# Shaping a minibinder against a bacterial HPt domain

Our target is a bacterial protein containing an HPt, or histidine phosphotransfer, domain. The site is mostly helical, with hydrophobic side chains lying among acidic and other polar ones.

Here is the target: MDAPNSLTVLDRDQLRDITMDDDSLMREILSVLVDDTRRQMELLDSAIRDQDVTRCMRLAHYSKGACANVGANSAAAILKDIESKASNREFHACEAALGRLGQEMELLRSAAIAL

And here is our starting minibinder, 90 residues long: SRRRRAKKRRLIENLRRFGRDLSPEEREELEEFLRRVEEIETREEAKAFLAEVKERYFEGEEAEGFSKGFKFVLRILAPMLRILFAGDDD

Predicted structure:
């Protein structure tokens, strides 16, 4: 059973720091992250179906790092969960977490619009 | 300008943070390109550099040889460089 995710969708201060306080750049970087993460989600879905533990963990680890660096901490937590579940060969749980990550990507897109 | 140079150094630091999980080989490649970013002083130089990045890392034959992490760092480089020089009087 997963713990409730209480992390913010977006750490705006962190994102503002790396984008030098430029709102347009903040929106572009979030767009880059969302697009990149959706690409990884497609690859993750395939790796989960193939039950490829190493590939699942590698993809989730990469996306977790990218999300965390931008300030997308809730997304990073979901990806950390996917990495853990894959290491335990809990592929059904990985797929469920991918669904939550898709919802999180929509929240990030909404956060970018609100900038 | 002095303001632009300070922003460029901050950009370079942020890109290094994004690249901290890269392989040693890709970190070396990233450091080489960050040195080149440090040398960019005009919008024309930035445009030329970004065209080279696009060709080599995203469109060329070698593009598939670079990791997702490396490409992500380069994808965020472009808008940062454009913003860095956007305030110039042309």
């Amino acid at each position: 059973m997963d713990a409730p995710n209480s992390l913010t969708v977006l750490d705006r201060d962190q994102l503002r720091d790396i984008t030098m306080d430029d709102d347009s750049l903040m929106r572009e970087i979030l767009s880059v992250l969302v697009d990149d993460t959706r690409r990884q989600m497609e690859l993750l879905d395939s790796a989960i179906r193939d039950q490829d533990v190493t590939r699942c963990m590698r993809l989730a680890h990469y996306s977790k790092g990218a999300c965390a660096n931008v300030g997308a901490n809730s997304a990073a937590a979901i990806l950390k969960d996917i990495e853990s579940k894959a290491s335990n060969r809990e592929f059904h749980a990985c797929e469920a977490a991918l669904g939550r990550l898709g919802q999180e990507m929509e929240l990030l897109r909404s956060a970018a619009i609100a900038l | 300008s002095r303001r632009r140079r300070a922003k460029k150094r901050r950009l370079i630091e942020n890109l290094r943070r994004f690249g901290r999980d890269l392989s040693p080989e890709e970190r070396e490649e990233l450091e080489e390109f960050l040195r080149r970013v440090e040398e960019i002083e005009t919008r024309e130089e930035a445009k030329a550099f970004l065209a080279e990045v696009k060709e080599r890392y995203f469109e060329g034959e070698e593009a598939e040889g670079f990791s997702k992490g490396f490409k992500f760092v380069l994808r965020i480089l472009a808008p940062m460089l454009r913003i860095l020089f956007a305030g110039d009087d042309d």

Every structure and binding outcome here is a computer prediction, not a measurement.

The binder meets the site mainly through its first and fourth helices. We compare each design with the current lead, the best so far, beginning with the starting sequence. Residues are the binder's unless I assign them to the target.

## Glutamate in place of Arg10, valine in place of Phe72

Following these two changes, the target is predicted to be bound worse than by the current lead. Arg10, on the first helix, forms a salt bridge with target Asp17, while Phe72, on the fourth, lies against target Val32, Leu33, Asp36 and Ala66. The variant cannot be placed reliably, and this pair alone cannot apportion blame.

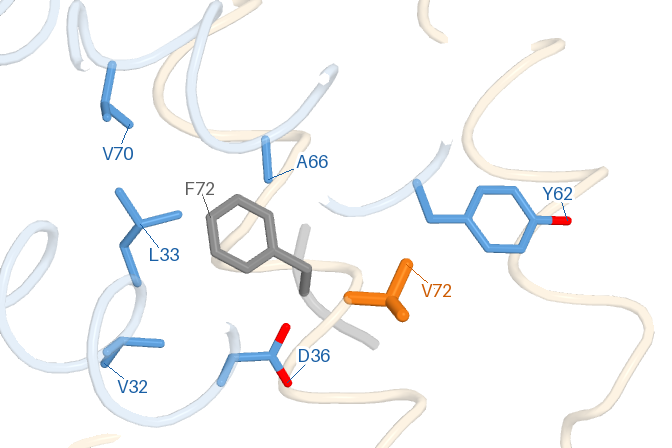
Valine (orange) in place of Phe72 (gray), with target residues in blue, including Val32, Leu33 and Ala66. Throughout, dashed lines are the polar contacts of just the one model drawn; a bond that most other predictions lack is treated as absent in the text.

## Valine in place of Phe72

The computed binding call for this valine alone is a loss. Again there is no dependable pose, but this change evidently suffices to do harm, perhaps because valine cannot cover the surface the ring does.

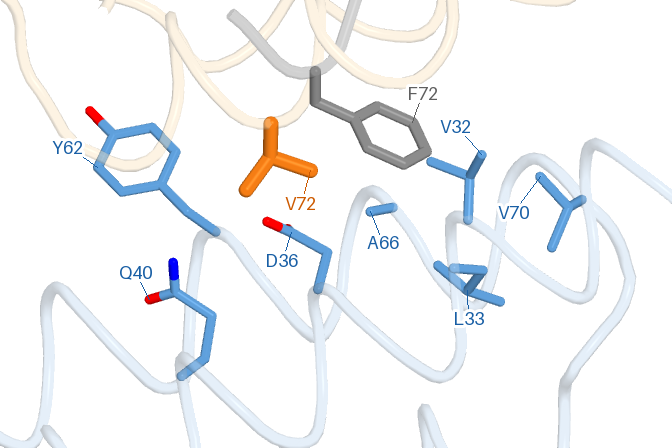
Valine in place of Phe72, near target Val32, Leu33, Asp36 and Ala66.

## Histidine in place of Pro79

Histidine here appears detrimental to predicted binding. Proline, in the fourth helix, rests against target Leu25 and Glu28. A compact side chain may suit that spot, though the variant's placement is too uncertain to tell.

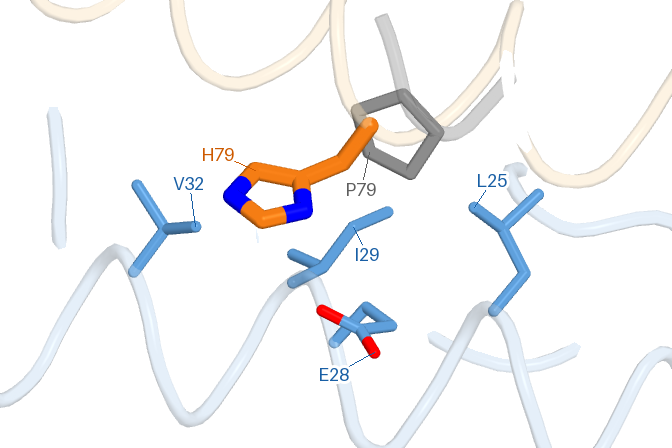
Histidine in place of Pro79, near target Leu25, Glu28, Ile29 and Val32.

## Histidine in place of Phe72

With histidine at 72, affinity is expected to decrease. No trustworthy pose emerges. Taken with valine, this suggests that the largely nonpolar patch prefers a side chain both large and hydrophobic.

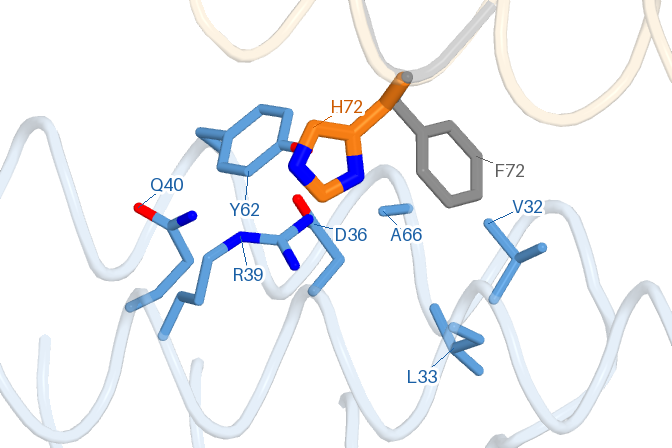
Histidine in place of Phe72, laid onto the earlier design's pose, near target Val32, Leu33 and Asp36.

## Isoleucine in place of Arg17, threonine in place of Phe18

Think of this first-helix pair as a downgrade to predicted binding. In the lead, Arg17 pairs with target Asp17, and Phe18 covers target Ile18, Asn69 and Val70. The new contacts are unresolved; losing the charge, the ring or both could be responsible.

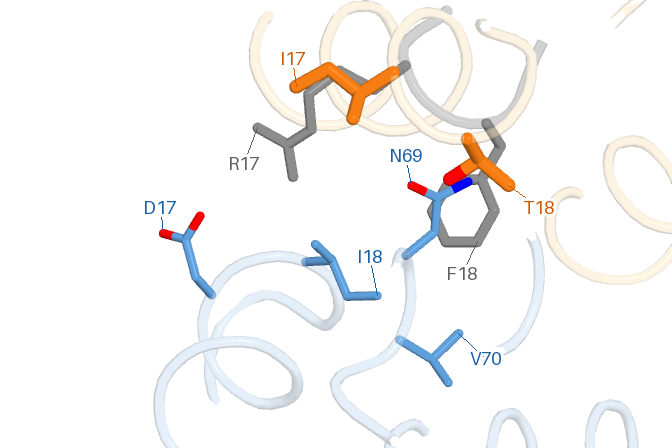
Isoleucine in place of Arg17 and threonine in place of Phe18, near target Asp17, Ile18, Asn69 and Val70.

## Methionine in place of both Arg75 and Arg82

Modelled affinity with the two methionines stands below that of the current lead. On the fourth helix, Arg75 sits near the like-charged target Arg39, while Arg82 forms a salt bridge with target Glu28. Lost attraction may outweigh any relief from repulsion, but we have no reliable pose to check.

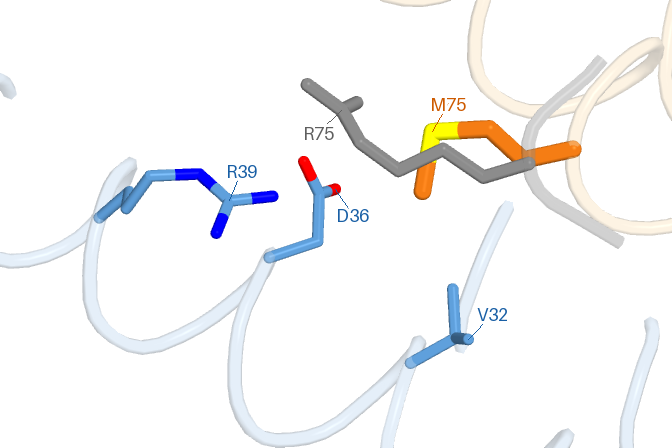
Methionine in place of Arg75, near target Val32, Asp36 and Arg39.

## Glutamine in place of Asn14

Following this change, the target is predicted to be bound about as well as by the current lead. Asparagine touches target Ile18 and hydrogen-bonds to its backbone. The longer glutamine keeps only the packing, so that bond seems dispensable. We stay with asparagine.

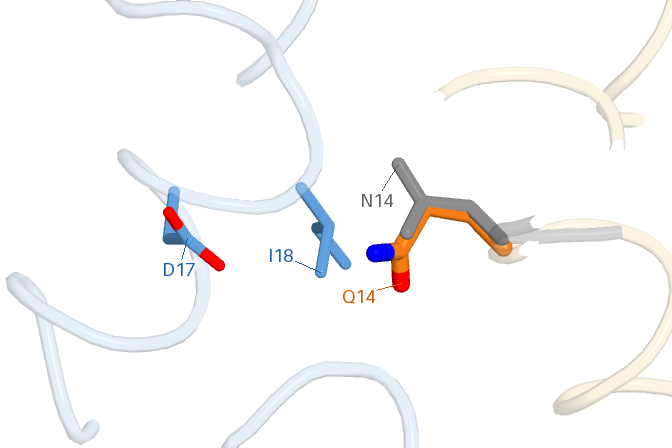
Glutamine in place of Asn14, near target Asp17 and Ile18.

## Glycine in place of Arg82

The computed call for glycine at 82 is a loss of binding. The pose is uncertain, but glycine cannot supply the salt bridge to target Glu28, and it tends to loosen helices. Either could matter.

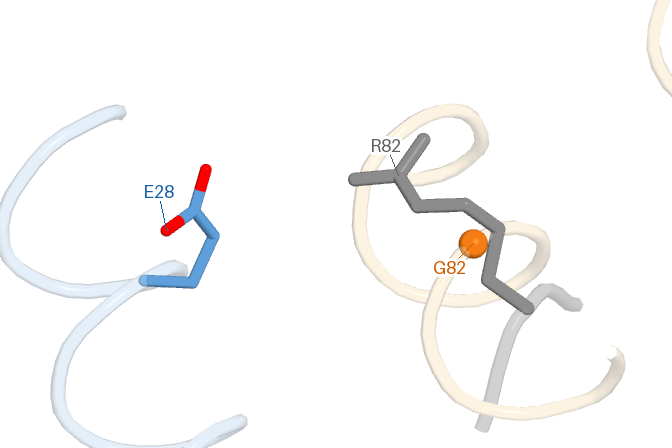
Glycine in place of Arg82, near target Glu28.

## Valine in place of Lys7

Valine at 7 appears detrimental to modelled binding. Lysine reaches from the first helix to Met20, on a target loop. Valine may be too short to do likewise, although its contacts cannot be assigned with confidence.

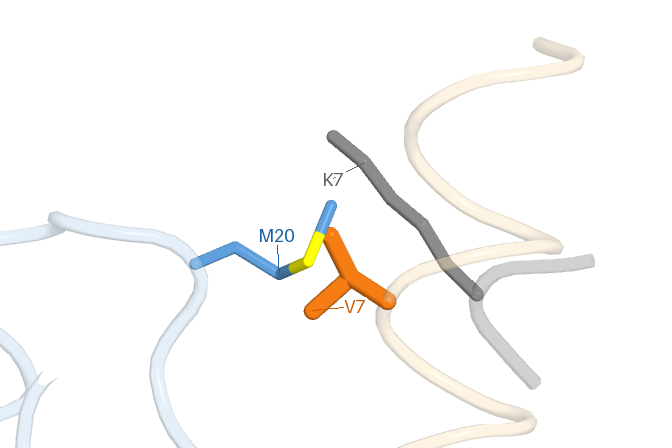
Valine in place of Lys7, near target Met20.

## Histidine in place of Ile83

With histidine at 83, affinity is expected to increase greatly. Like isoleucine, it nestles against target Asp22 and Leu25, but it also hydrogen-bonds to Asp22. A polar ring plausibly suits this acidic neighbour better than a plain hydrocarbon does.

Elsewhere, Arg10 gains a salt bridge to target Asp21 and Lys68 a hydrogen bond to target Gln40, while Phe72 leaves target Val32 and Pro79 leaves target Leu25. This design becomes the current lead.

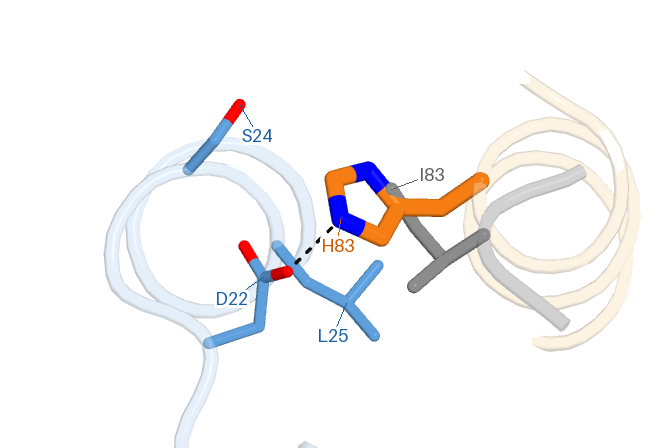
Histidine in place of Ile83, near target Asp22, Ser24 and Leu25.

## Methionine in place of Lys7, tyrosine in place of Asn14

Think of these changes as a predicted downgrade to binding. Methionine still touches target Met20, and tyrosine target Ile18, but the backbone hydrogen bond from position 14 goes, as does Arg10's bridge to target Asp21. Glutamine gives up that same hydrogen bond harmlessly, so its loss is unlikely to be the whole explanation.

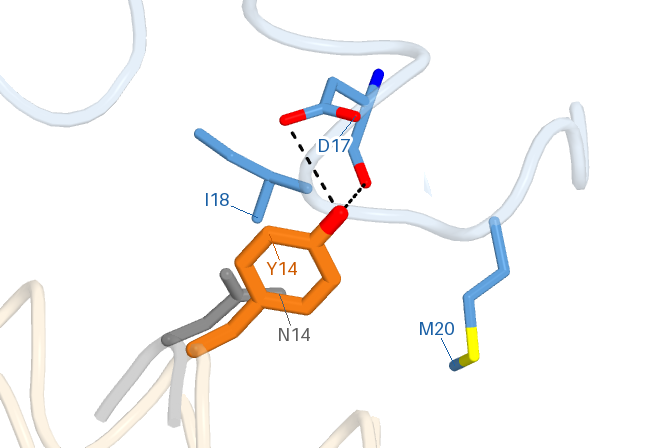
Tyrosine in place of Asn14, near target Asp17, Ile18 and Met20.

## Glutamate in place of Ile76

Predicted affinity after this change stands far below the current lead's. Isoleucine, on the fourth helix, leans on target Ile29; glutamate meets both target Ile29 and Val32. Pressing a charge against these hydrophobic groups is probably costly. Salt bridges also vanish between Arg10 and target Asp21, and between Arg17 and target Asp17.

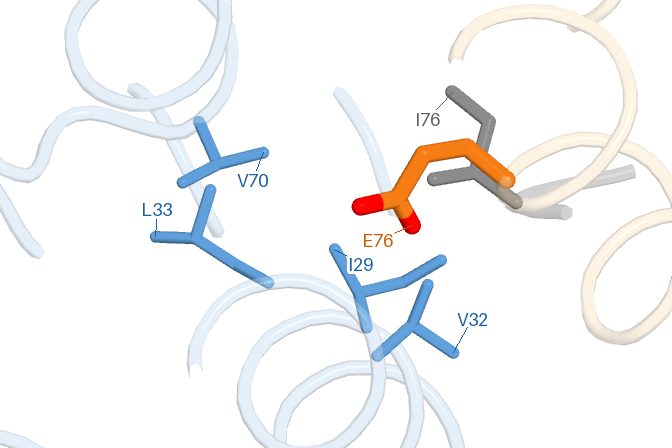
Glutamate in place of Ile76, near target Ile29, Val32, Leu33 and Val70.

## Histidine in place of Arg10, valine in place of Ile76

Following this pair of changes, the target is predicted to be bound better than by the current lead. His10 keeps arginine's hydrogen bond to the backbone of target Asp17 and its contact with target Met20, without the salt bridges to target Asp17 and Asp21. The smaller Val76 only grazes target Ile29 and Val32.

Lys68 gains packing against target Gln40, but Asn14's hydrogen bond, Arg17's salt bridge and Met80's contact with target Ile29 disappear. The contacts do not readily explain the gain, and neither change can take the credit alone. Both carry forward.

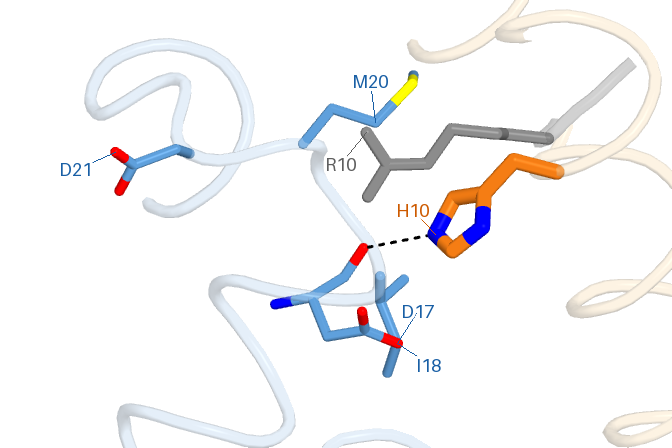
Histidine in place of Arg10, near target Asp17, Ile18, Met20 and Asp21.

## Tyrosine in place of Phe66

The computed binding call for tyrosine at 66 is essentially no change. Neither ring makes lasting contact with the target from this loop, which may be why the added hydroxyl matters little. Phenylalanine stays.

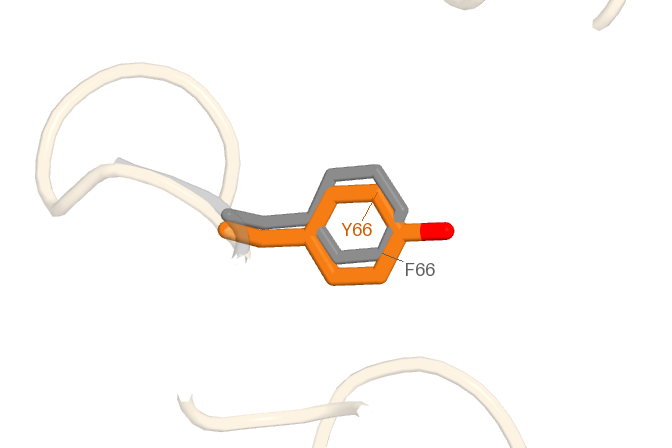
Tyrosine in place of Phe66, with no target residue close enough to draw.

## Leucine in place of Val76

Leucine here appears highly detrimental to predicted binding. It settles against target Ile29 and Val32, which valine only brushes, and Met80 regains target Ile29. So more contact need not help. Since isoleucine is the same size as leucine, shape may be the issue: isoleucine and valine both branch next to the backbone, whereas leucine and glutamate do not.

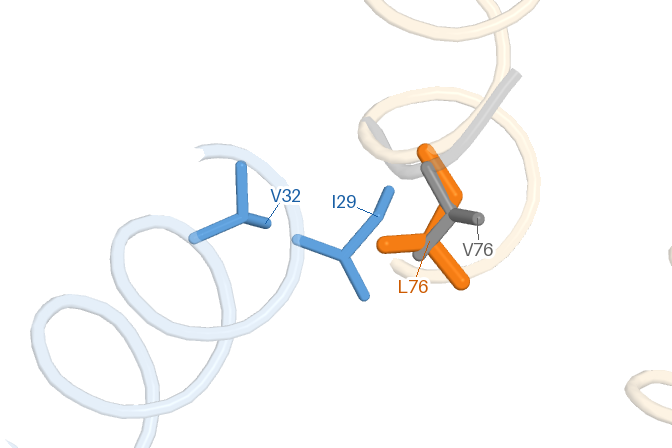
Leucine in place of Val76, near target Ile29 and Val32.

## Asparagine in place of Leu11

With asparagine at 11, affinity is expected to increase. Leucine, on the first helix, has no consistent contact with the target, and asparagine merely skims target Ile18. The benefit may be indirect: Phe72 trades target Tyr62 for target Val32, and Pro79 returns to target Leu25. Asn11 joins the current lead.

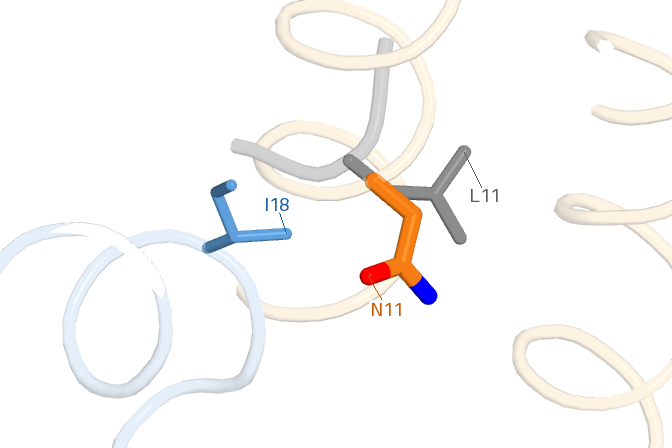
Asparagine in place of Leu11, near target Ile18.

## Phenylalanine in place of Lys7, isoleucine in place of Lys68

Think of this pair as a large downgrade to modelled binding. Phe7 keeps target Met20 and adds target Leu25, and Asn14 recovers its hydrogen bond. On the fourth helix, Ile68 still touches target Gln40 and Tyr62, but lacks lysine's hydrogen bond to the former and the backbone hydrogen bond with the latter. Those losses are a plausible cause, though neither change is tested alone.

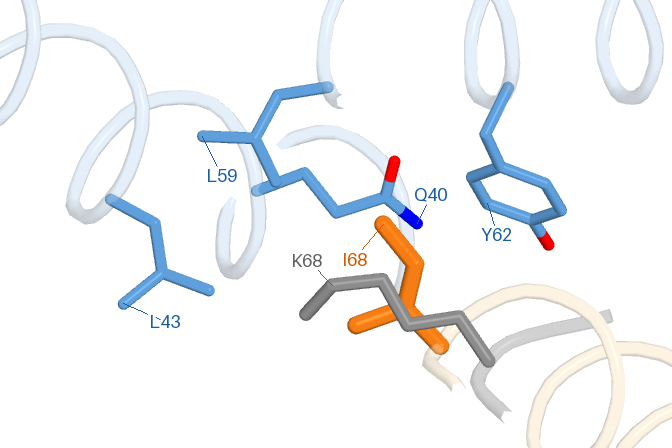
Isoleucine in place of Lys68, near target Gln40, Leu43, Leu59 and Tyr62.

## Isoleucine in place of Asn11

Computed affinity after this change stands about level with the current lead's. Isoleucine rests on target Met20 instead of skimming target Ile18. Phe72 and Pro79 shuffle their packing partners, and Lys68 loses its backbone hydrogen bond with target Tyr62. Because a hydrophobic residue does as well, polarity alone is unlikely to explain asparagine's advantage over leucine. We keep Asn11.

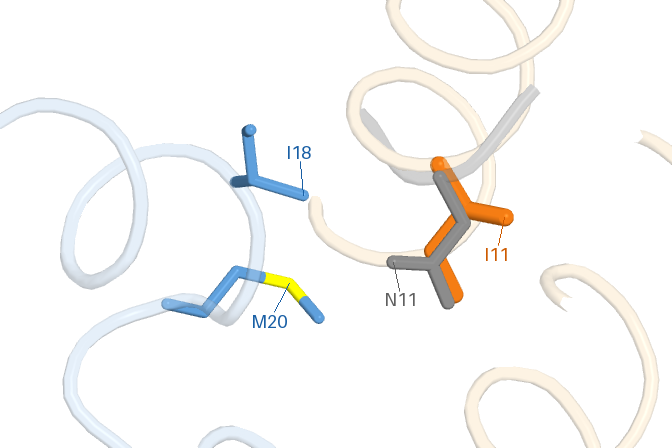
Isoleucine in place of Asn11, near target Ile18 and Met20.

## What this target wants from a binder

The best design overall has histidine in place of Arg10, asparagine in place of Leu11, valine in place of Ile76 and histidine in place of Ile83. It is predicted to bind far better than the start, with a confidently modelled interface.

Here is its sequence: SRRRRAKKRHNIENLRRFGRDLSPEEREELEEFLRRVEEIETREEAKAFLAEVKERYFEGEEAEGFSKGFKFVLRVLAPMLRHLFAGDDD

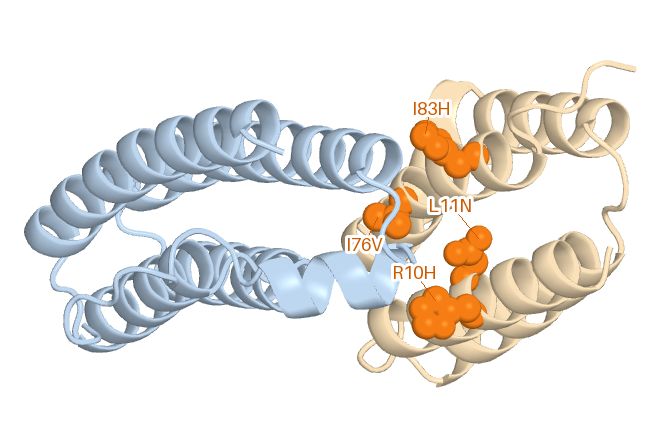
The whole final complex, with the target pale blue, the binder pale orange and the side chains that differ from the start as orange spheres.

The predictions favor a fourth helix with a hydrophobic middle and polar ends. In the middle, they want the large nonpolar ring of Phe72, a compact branched residue such as Val76 against target Ile29, and Pro79 and Met80 against target Leu25. At one end, Lys68 hydrogen-bonds with target Gln40 and Tyr62. At the other, Arg82 pairs with target Glu28, and His83, the single change with the largest predicted benefit, now hydrogen-bonds to target Asp22 and Glu28. Along the way, Arg75 bridges to target Asp36 despite the nearby target Arg39.

On the first helix, the favored design sets Lys7 and His10 against target Met20, and Asn14 and Phe18 against target Ile18. His10 also bonds to the target backbone, while this helix's salt bridges seem optional.

The predictions argue against valine or histidine at 72, glutamate or leucine at 76, histidine at 79, glycine at 82 and valine at 7. They also advise caution about adding hydrophobic contact for its own sake, since this site seems to reward the shape of a side chain and well-placed polar partners more.